Designing a minibinder against a Bacteroidota ribosomal RNA large subunit methyltransferase H

Target sequence: MKCELYFVGKTSDKYLIEGVEIYTKRLSHYLPVNIVIIPPSTLAEAKKVVEEEGRNILSKIKPRDFIVLLDETGQMHTSPELAQKMQKWMVEGYSKLVFVCGGAYGLSPDLKNRANYILSASRFTFTHQMIRLILVEQLYRAMTIIRNESYHHG

Starting binder sequence: GSITEDEFERLLDRYLRNRDRFSDVEQNAIFWYRFLLELRRADFDFEEEYDEDDSAGIMYYLFKSFLEENYGGDFDAFQRRLRRLMQ

Predicted structure:
């Protein structure tokens, strides 16, 4: 089982780049993980931006992929609850787990219709780039719980 | 002085209703200040260096990097910026 993280546009702030690298490297000890950069749309209208980015994301997704969207309307979980979800997904025979962080204008309806799960990484929605750090930290924490390791004990 | 928890909750509520009025740096500042309040509640020792394997330590290190990048490492400047967002 491998994990892919779809980010619309490159991470730009140095501290966020460093944070994502720290947690992605730690996460890779548990399962293969890869970051896929989706080019941000250059179109003028927000609706068209969202649609173009959604089409690009969907073009990379295969029928047997399990798709988790990061969206404020999704389900909140405690870290142990997220760990339980991930453990279940990892054994259900999907080709890969794909976590999608949308661009500045969010996620398309077509992508939401394809998604297997919609996850809220935070009770409050922050910048689309800050959500990347929150996601990788939460995934790492979930894996330490699955493996009964010390990070979450704090 | 310091921003009270009640003042911060009102700022957070205003932010959620008016996201378009906040820059990325301001939104990230709100995130980090909330994080610092959580550390204070957990009795985190801000003056001791923590192991990289400590969950709070890694995130606090990243906050210090955010502070350096955006405020020249000046915590008072960071607090003053947040306080202006409340006006």
């Amino acid at each position: 089982m491998k994990c892919e993280l779809y980010f619309v546009g490159k991470t730009s702030d140095k501290y966020l780049i460093e944070g994502v690298e720290i947690y992605t490297k730690r996460l890779s000890h548990y399962l293969p993980v890869n970051i896929v950069i989706i080019p941000p749309s250059t179109l003028a209208e927000a609706k068209k931006v969202v649609e173009e980015e959604g089409r690009n994301i969907l073009s990379k997704i295969k029928p047997r992929d399990f798709i988790v969207l990061l969206d404020e309307t999704g389900q909140m979980h405690t870290s142990p609850e997220l760990a339980q979800k991930m453990q279940k997904w990892m054994v259900e025979g999907y080709s890969k787990l794909v976590f999608v962080c949308g661009g500045a204008y969010g996620l398309s309806p077509d992508l939401k219709n394809r998604a297997n799960y919609i996850l809220s990484a935070s009770r409050f929605t922050f910048t689309h780039q800050m959500i990347r750090l929150i996601l990788v930290e939460q995934l790492y924490r979930a894996m330490t719980i699955i493996r009964n390791e010390s990070y979450h004990h704090g | 002085g310091s921003i009270t928890e009640d003042e911060f909750e009102r700022l957070l509520d205003r932010y959620l209703r008016n996201r378009d009025r906040f820059s990325d740096v301001e939104q990230n500042a709100i995130f980090w200040y909330r994080f610092l309040l959580e550390l204070r509640r957990a009795d985190f020792d801000f003056e001791e260096e923590y192991d990289e394997d400590d969950s709070a330590g890694i995130m606090y290190y990243l906050f210090k990097s955010f502070l350096e990048e955006n405020y020249g490492g000046d915590f008072d400047a960071f607090q003053r910026r947040l306080r202006r967002l409340m006006q």

Nothing here was tested at the bench, and every structure and change in binding is a computed prediction.

The first variant put tyrosine in place of the binder's loop residue Glu52, and, in its third helix, leucine in place of Ser65 and glutamine in place of Glu69. Glu52 had made a backbone hydrogen bond to target Arg26, and Ser65 had rested on target Tyr15. Glu69 had bonded to the backbone of target Lys14 and Tyr15, close to the like charge of Asp13. Relative to the starting design, predicted binding improved, and this variant became the baseline. Tyr52 kept the backbone bond, Leu65 lay against target Tyr15, and Gln69 touched target Lys14 and Tyr15, still bonding to the latter's backbone. Relieving charge repulsion and giving the ring a greasier neighbor may both have helped.

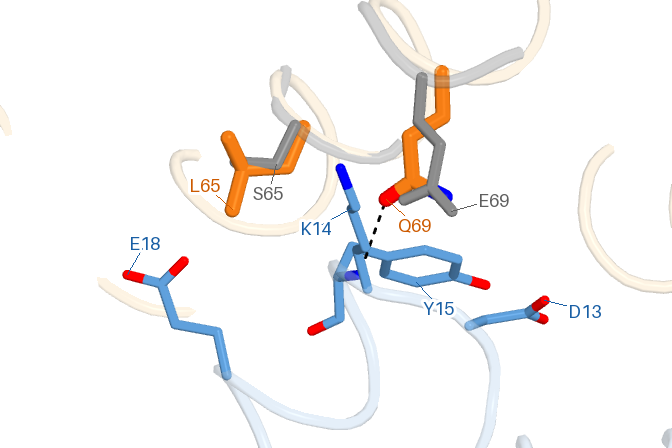
Glutamine for Glu69 and leucine for Ser65 near target Asp13, Lys14, Tyr15 and Glu18, with old side chains gray, new ones orange and target residues blue. Only one of the repeated predictions is pictured each time, with dashes for its possible hydrogen bonds; the discussion ignores those that don't recur across predictions.

The second variant had glutamate in place of Arg34, which reached from the second helix to target Phe124, and valine in place of Ser55, which met target Tyr151 from the third. Against the baseline, it lost heavily on predicted affinity. No reliable binding arrangement emerged. Valine may have been too bulky or greasy for a site near charged target residues, though the charge reversal at 34 could equally have been responsible.

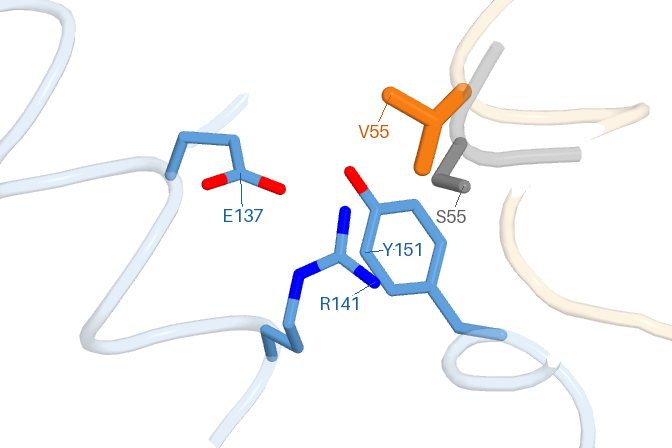
Valine for Ser55, laid onto the baseline pose, with target Glu137, Arg141 and Tyr151.

Next came glutamate in place of Asp54, methionine in place of Leu65 and histidine in place of Phe66. Asp54, in a loop, had only grazed target Tyr151, while the other two lay against target Tyr15. The predicted verdict was a badly impaired binder. It could not be placed with confidence, perhaps because a flexible chain and a polar ring made a poorer cover for that tyrosine.

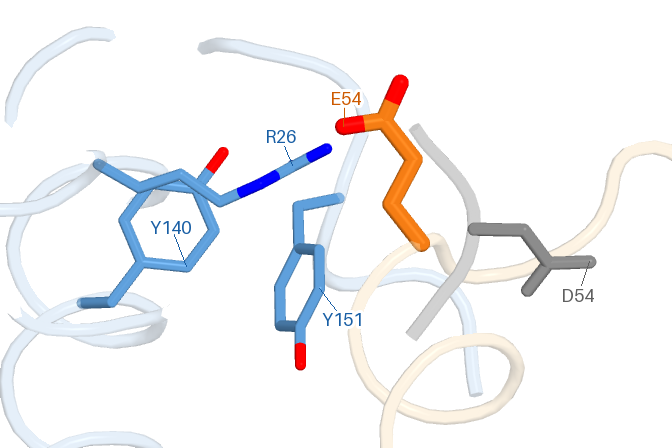
Glutamate for Asp54, laid onto the baseline pose, with target Arg26, Tyr140 and Tyr151.

Another variant took lysine in place of Gln27, valine in place of Ile58 and phenylalanine in place of Tyr61. Gln27, in the second helix, had touched target Thr127. In the third, Ile58 had met target Tyr23 and Arg26, and Tyr61 had lain along Glu18 and Ile22, hydrogen bonding to the glutamate. Predicted binding went down. Lys27 still touched target Thr127, but Val58 traded Arg26 for Ile22, and Phe61 only brushed its partners. Without a hydroxyl it could not bond to Glu18, a plausible part of the loss.

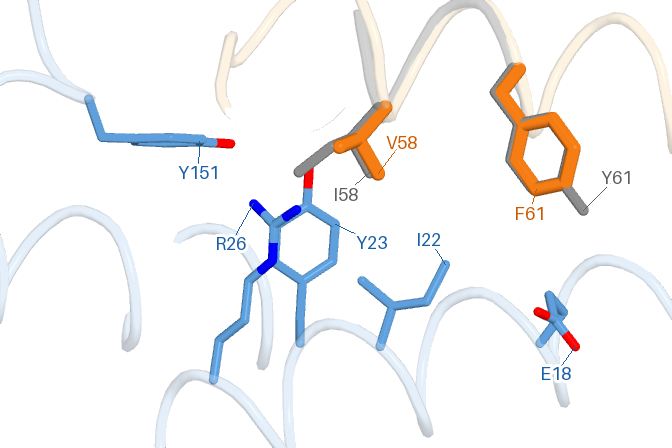
Valine for Ile58 and phenylalanine for Tyr61, with target Glu18, Ile22, Tyr23, Arg26 and Tyr151.

Tyrosine was then tried in place of Asp24, a second-helix neighbor of target Thr127, with tryptophan in place of Phe66, beside target Tyr15. With these introduced, binding was expected to weaken greatly. Both kept their partners, and Tyr24 added a hydrogen bond to target Asp13. However, binder Tyr15 lost its bond to the backbone of target Thr125, and binder Asn28 its bond to target Thr127. The larger rings may have nudged the binder off this loop, so a new bond need not mean a better fit.

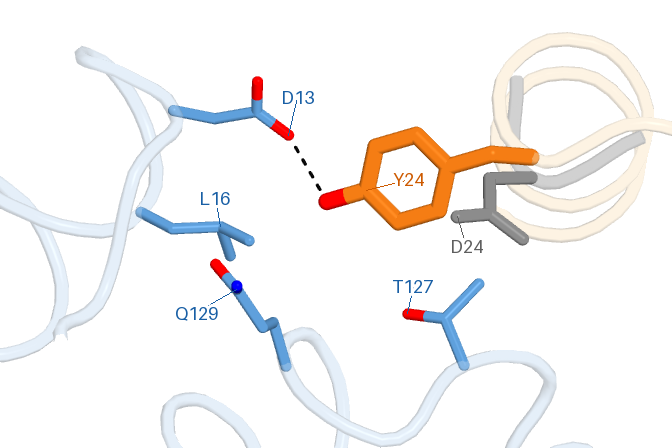
Tyrosine for Asp24, with target Asp13, Leu16, Thr127 and Gln129.

The sixth variant put tyrosine in place of Phe31 and methionine in place of Leu62. From the second helix, Phe31 had nestled among target Phe126, Met130 and Ile134; from the third, Leu62 had covered Gly19 and Leu133. Relative to the baseline, modelled binding deteriorated sharply. The complex had no dependable structure. A hydroxyl is costly to bury among nonpolar groups, and methionine may have fitted less snugly than leucine.

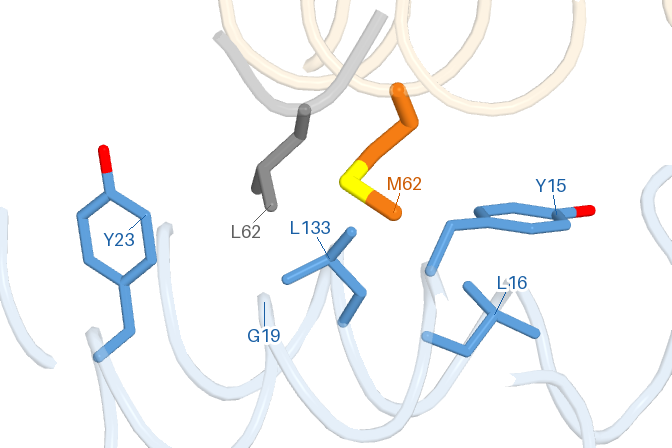
Methionine for Leu62, with target Tyr15, Leu16, Gly19, Tyr23 and Leu133.

The following variant had phenylalanine in place of the binder's Tyr15, histidine in place of Asp24 and tyrosine in place of Phe66. Binder Tyr15, in the first helix, had bonded to the backbone of target Thr125, while Asp24 had touched target Thr127 and Phe66 target Tyr15. It lost by a wide margin on predicted affinity. Its position on the target was uncertain. Removing the hydroxyl at 15 may have freed an anchor, although the other replacements cannot be cleared.

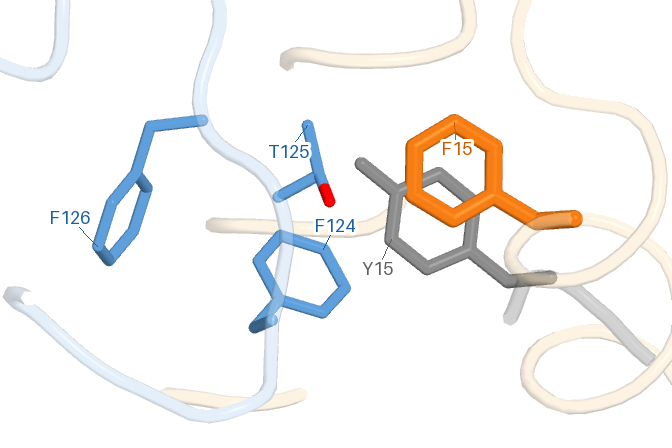
Phenylalanine for binder Tyr15, with target Phe124, Thr125 and Phe126.

Isoleucine in place of Asp24 was then paired with proline in place of Arg34, at the contacts with target Thr127 and Phe124 respectively. The computed verdict was a severely impaired binder. Ile24 scarcely reached the threonine and Pro34 held no lasting contact. Binder Glu9 gained a salt bridge to target Arg123, but binder Trp32 left target Met130 and Leu133. Proline lacks the backbone hydrogen a helix needs and probably disturbed the second helix.

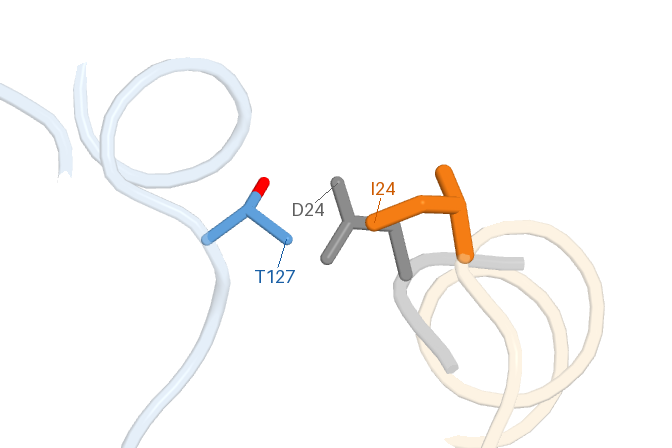
Isoleucine for Asp24, with target Thr127.

The ninth variant carried histidine in place of Asn28, tyrosine in place of Arg34 and leucine in place of Tyr52. Asn28, in the second helix, had bonded to target Tyr15 and Thr127 and touched Met130. Arg34 had lain on target Phe124, and Tyr52 had made its backbone bond to target Arg26. Predicted binding stayed about level, and the baseline was retained. All these contacts survived, with His28 also leaning on Thr127. Tyrosine could apparently cover Phe124 much as arginine had, and a backbone bond asks little of the side chain.

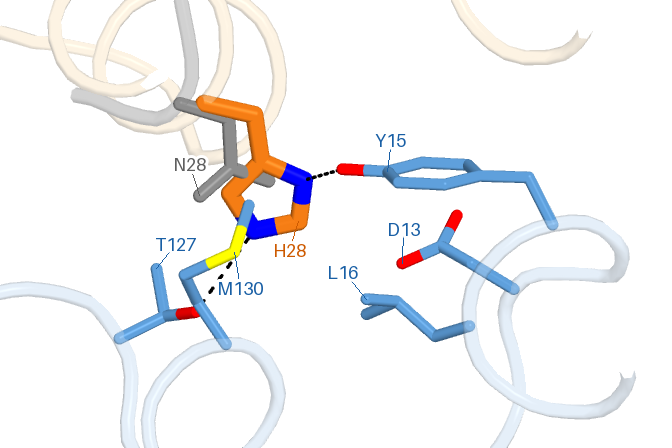
Histidine for Asn28, with target Asp13, Tyr15, Leu16, Thr127 and Met130.

Next were isoleucine in place of binder Tyr15, tyrosine in place of Asn28 and leucine in place of Met59. The old residues had, in turn, bonded to the backbone of target Thr125, bridged target Tyr15 and Thr127, and touched target Tyr23 from the third helix. Once these were introduced, binding was predicted to weaken drastically. No trustworthy complex was found. Isoleucine offers no hydrogen-bonding side chain, and tyrosine may have been too long for a gap that accepted asparagine and histidine.

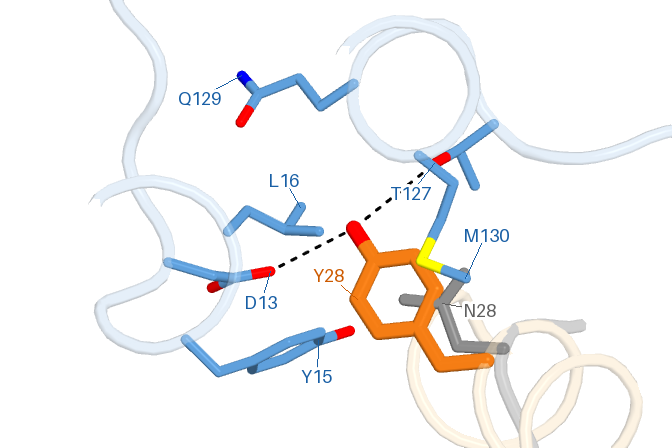
Tyrosine for Asn28, with target Asp13, Tyr15, Leu16, Thr127, Gln129 and Met130.

Another variant placed leucine at both Phe31 and Phe66, and histidine in place of Tyr61. The phenylalanines had covered the target's Phe126 patch and Tyr15 respectively, and Tyr61 had bonded to target Glu18. Compared with the baseline, computed binding deteriorated steeply. The binder found no convincing seat, suggesting that the smaller side chains together left too much of the surface unfilled.

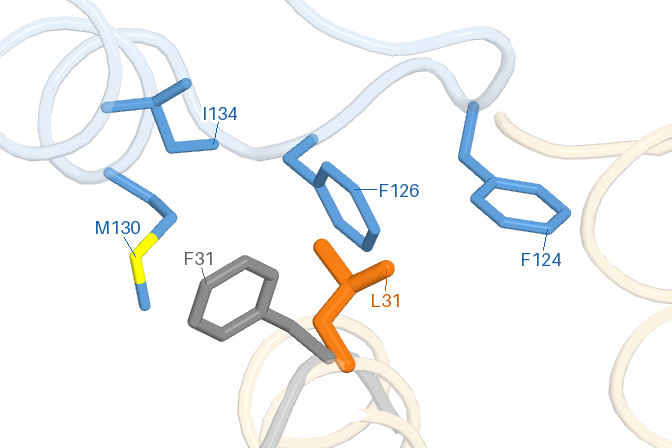
Leucine for Phe31, laid onto the baseline pose, with target Phe124, Phe126, Met130 and Ile134.

Leucine in place of Phe31 was also tried with phenylalanine in place of both Tyr61 and Leu62. These positions had faced the target's Phe126 patch, Glu18 and Ile22, and Gly19 and Leu133, respectively. Against the baseline, the variant lost badly on modelled affinity. The binder sat differently: Leu31 kept only target Phe126, Phe61 skimmed Tyr23, and Phe62 met Tyr23, Leu133, Ile134 and Glu137. The ring at 62 may not have fitted over Gly19, forcing the shift.

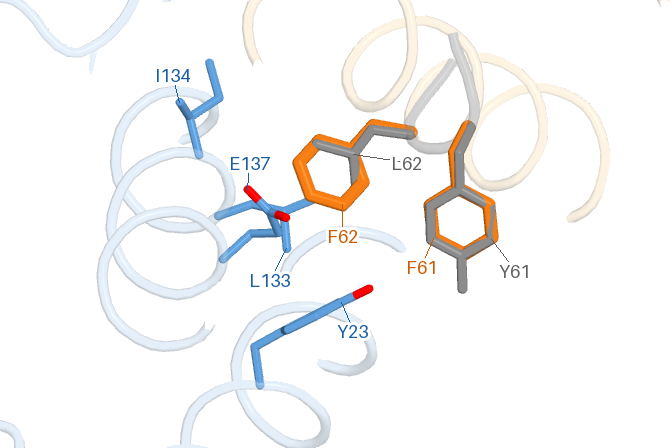
Phenylalanine for Leu62 and Tyr61, with the old binder laid onto the new pose, beside target Tyr23, Leu133, Ile134 and Glu137.

The thirteenth variant had tyrosine in place of Ile58, which touched target Tyr23 and Arg26, and tryptophan in place of Phe66, which touched target Tyr15. The prediction was a greatly impaired binder. Its docking could not be settled. Enlarging two side chains on the third helix plausibly held that helix away from the target.

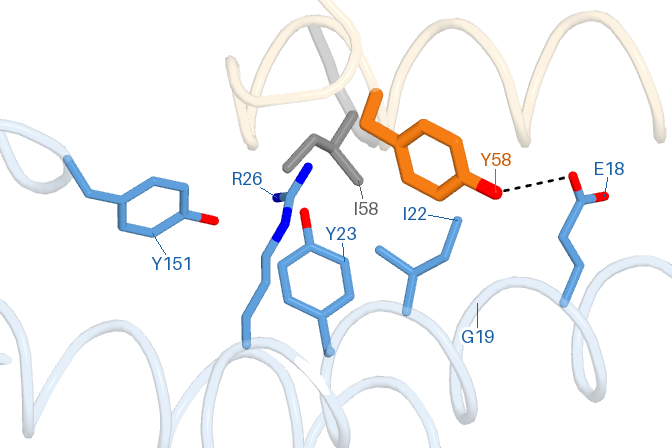
Tyrosine for Ile58, with target Glu18, Gly19, Ile22, Tyr23, Arg26 and Tyr151.

Then came lysine in place of Leu12, methionine in place of Leu16 and glutamine in place of Tyr61. Both leucines had pressed on target Phe124 from the first helix, and Tyr61 had engaged target Glu18 and Ile22. Predicted binding went far down. Lys12 and Met16 still reached Phe124, but Gln61 made no persistent contact. Losing both ring and hydroxyl at 61 was a likely cost, as was putting a charge beside a nonpolar ring.

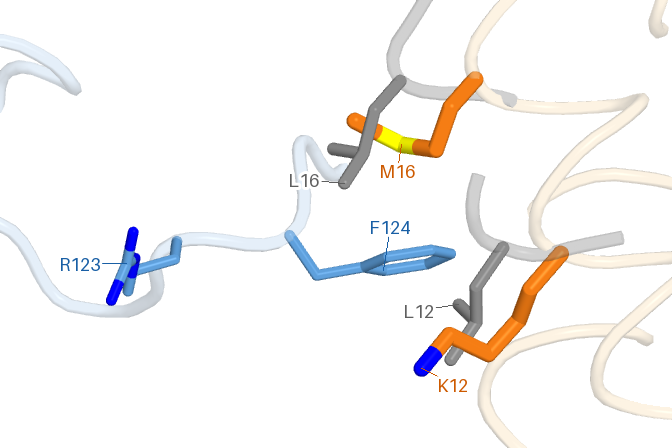
Methionine for Leu16 and lysine for Leu12, with target Arg123 and Phe124.

Valine in place of Leu12, beside target Phe124, was combined with serine in place of Asp24, beside target Thr127. With this pair, binding was expected to weaken. Val12 kept its contact, whereas Ser24 hardly met the threonine. Both side chains were shorter and probably held the target loop more loosely.

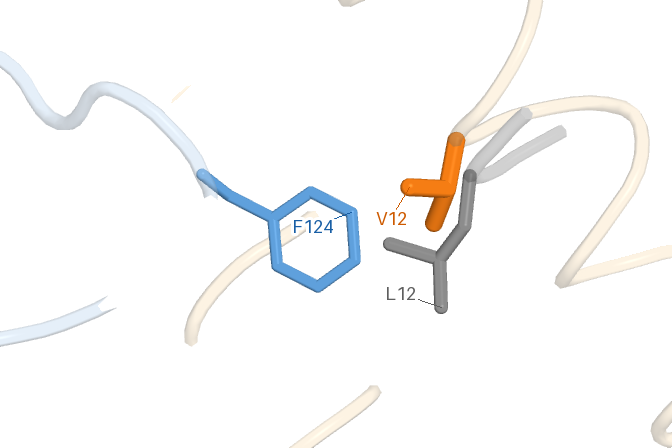
Valine for Leu12, with target Phe124.

The next variant put valine in place of Leu16 and glutamate in place of both Asp53 and Leu65. Leu16 had touched target Phe124 and Leu65 target Tyr15, while the loop residue Asp53 had only skirted target Arg26, Ser150 and Tyr151. Relative to the baseline, predicted binding deteriorated severely. No credible placement resulted. Glu65 would have brought a negative charge near target Glu18, a possible source of repulsion.

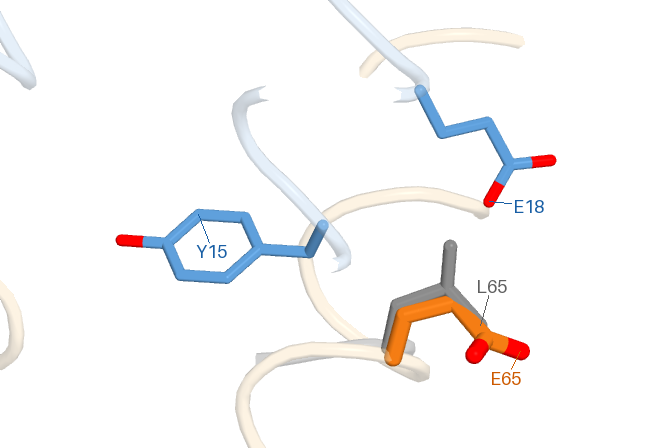
Glutamate for Leu65, with target Tyr15 and Glu18.

Histidine in place of Asn28 then returned, with phenylalanine in place of Trp32 in the same helix. Asn28 had bridged target Tyr15 and Thr127, and Trp32 had touched target Tyr15, Met130 and Leu133. This variant won on predicted affinity and became the baseline. His28 kept the bridging hydrogen bonds and lay against target Tyr15, Thr127 and Met130. Phe32 touched only target Tyr15, while binder Tyr15 gained contact with target Phe124 and Phe126 and a bond to the Phe124 backbone. The smaller ring may have let its neighbors settle more closely, but neither replacement was tried alone.

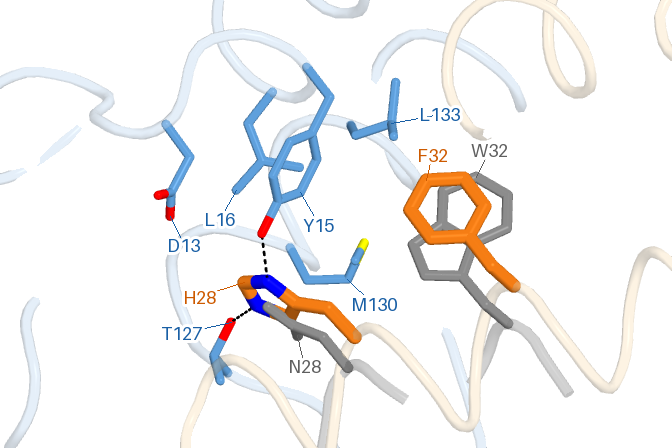
Histidine for Asn28 and phenylalanine for Trp32, with target Asp13, Tyr15, Leu16, Thr127, Met130 and Leu133.

From this baseline, glutamine went in place of Phe32, beside target Tyr15, and valine in place of Ile58, which touched target Ile22, Tyr23 and Arg26. The modelled verdict was a much impaired binder. The complex could not be predicted with confidence. Both replacements removed nonpolar surface, probably loosening the second and third helices together.

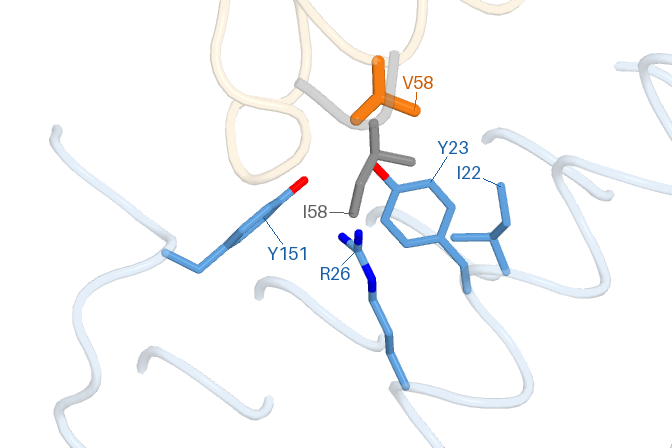
Valine for Ile58, with target Ile22, Tyr23, Arg26 and Tyr151.

The best design was therefore the seventeenth variant, carrying His28, Phe32, Tyr52, Leu65 and Gln69. It had a confidently modelled interface and was predicted to bind far better than the start.

Final binder sequence: GSITEDEFERLLDRYLRNRDRFSDVEQHAIFFYRFLLELRRADFDFEEEYDYDDSAGIMYYLFKLFLEQNYGGDFDAFQRRLRRLMQ

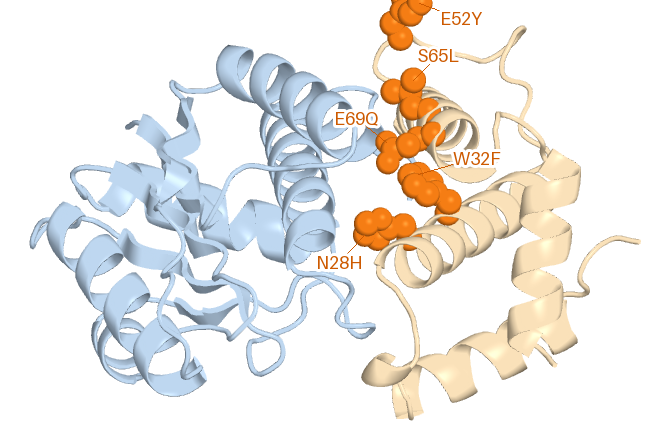
The final complex, with the target pale blue, the binder pale orange and side chains that differ from the start as orange spheres.

Because replacements always came in groups, the preferences at single positions are inferences. Around target Tyr15, the predictions favored closely fitted nonpolar residues, Phe32, Leu65 and Phe66, with a compact hydrogen-bonding His28 bridging to target Thr127. They favored Phe31 against the target's Phe126, Met130 and Ile134, and Leu62 over its Gly19 and Leu133. Along the same target helix as Gly19, Ile58 supplied medium-sized packing, and Tyr61 offered a ring to Ile22 and a hydroxyl to Glu18.

On the target loop from Phe124 to Thr127, the predictions favored keeping the binder's Leu12, Leu16 and Asp24, its Tyr15 bonded to the backbone, and arginine or tyrosine at 34. Binder Arg19 formed a salt bridge with target Glu72, though it was never varied. They weighed against acidic residues at 65 and 69, near target Glu18 and Asp13, against proline in the second helix, and against larger rings at 58, 62 or 66. Every variant that changed Phe31, Tyr61 or Phe66 was predicted to bind more weakly.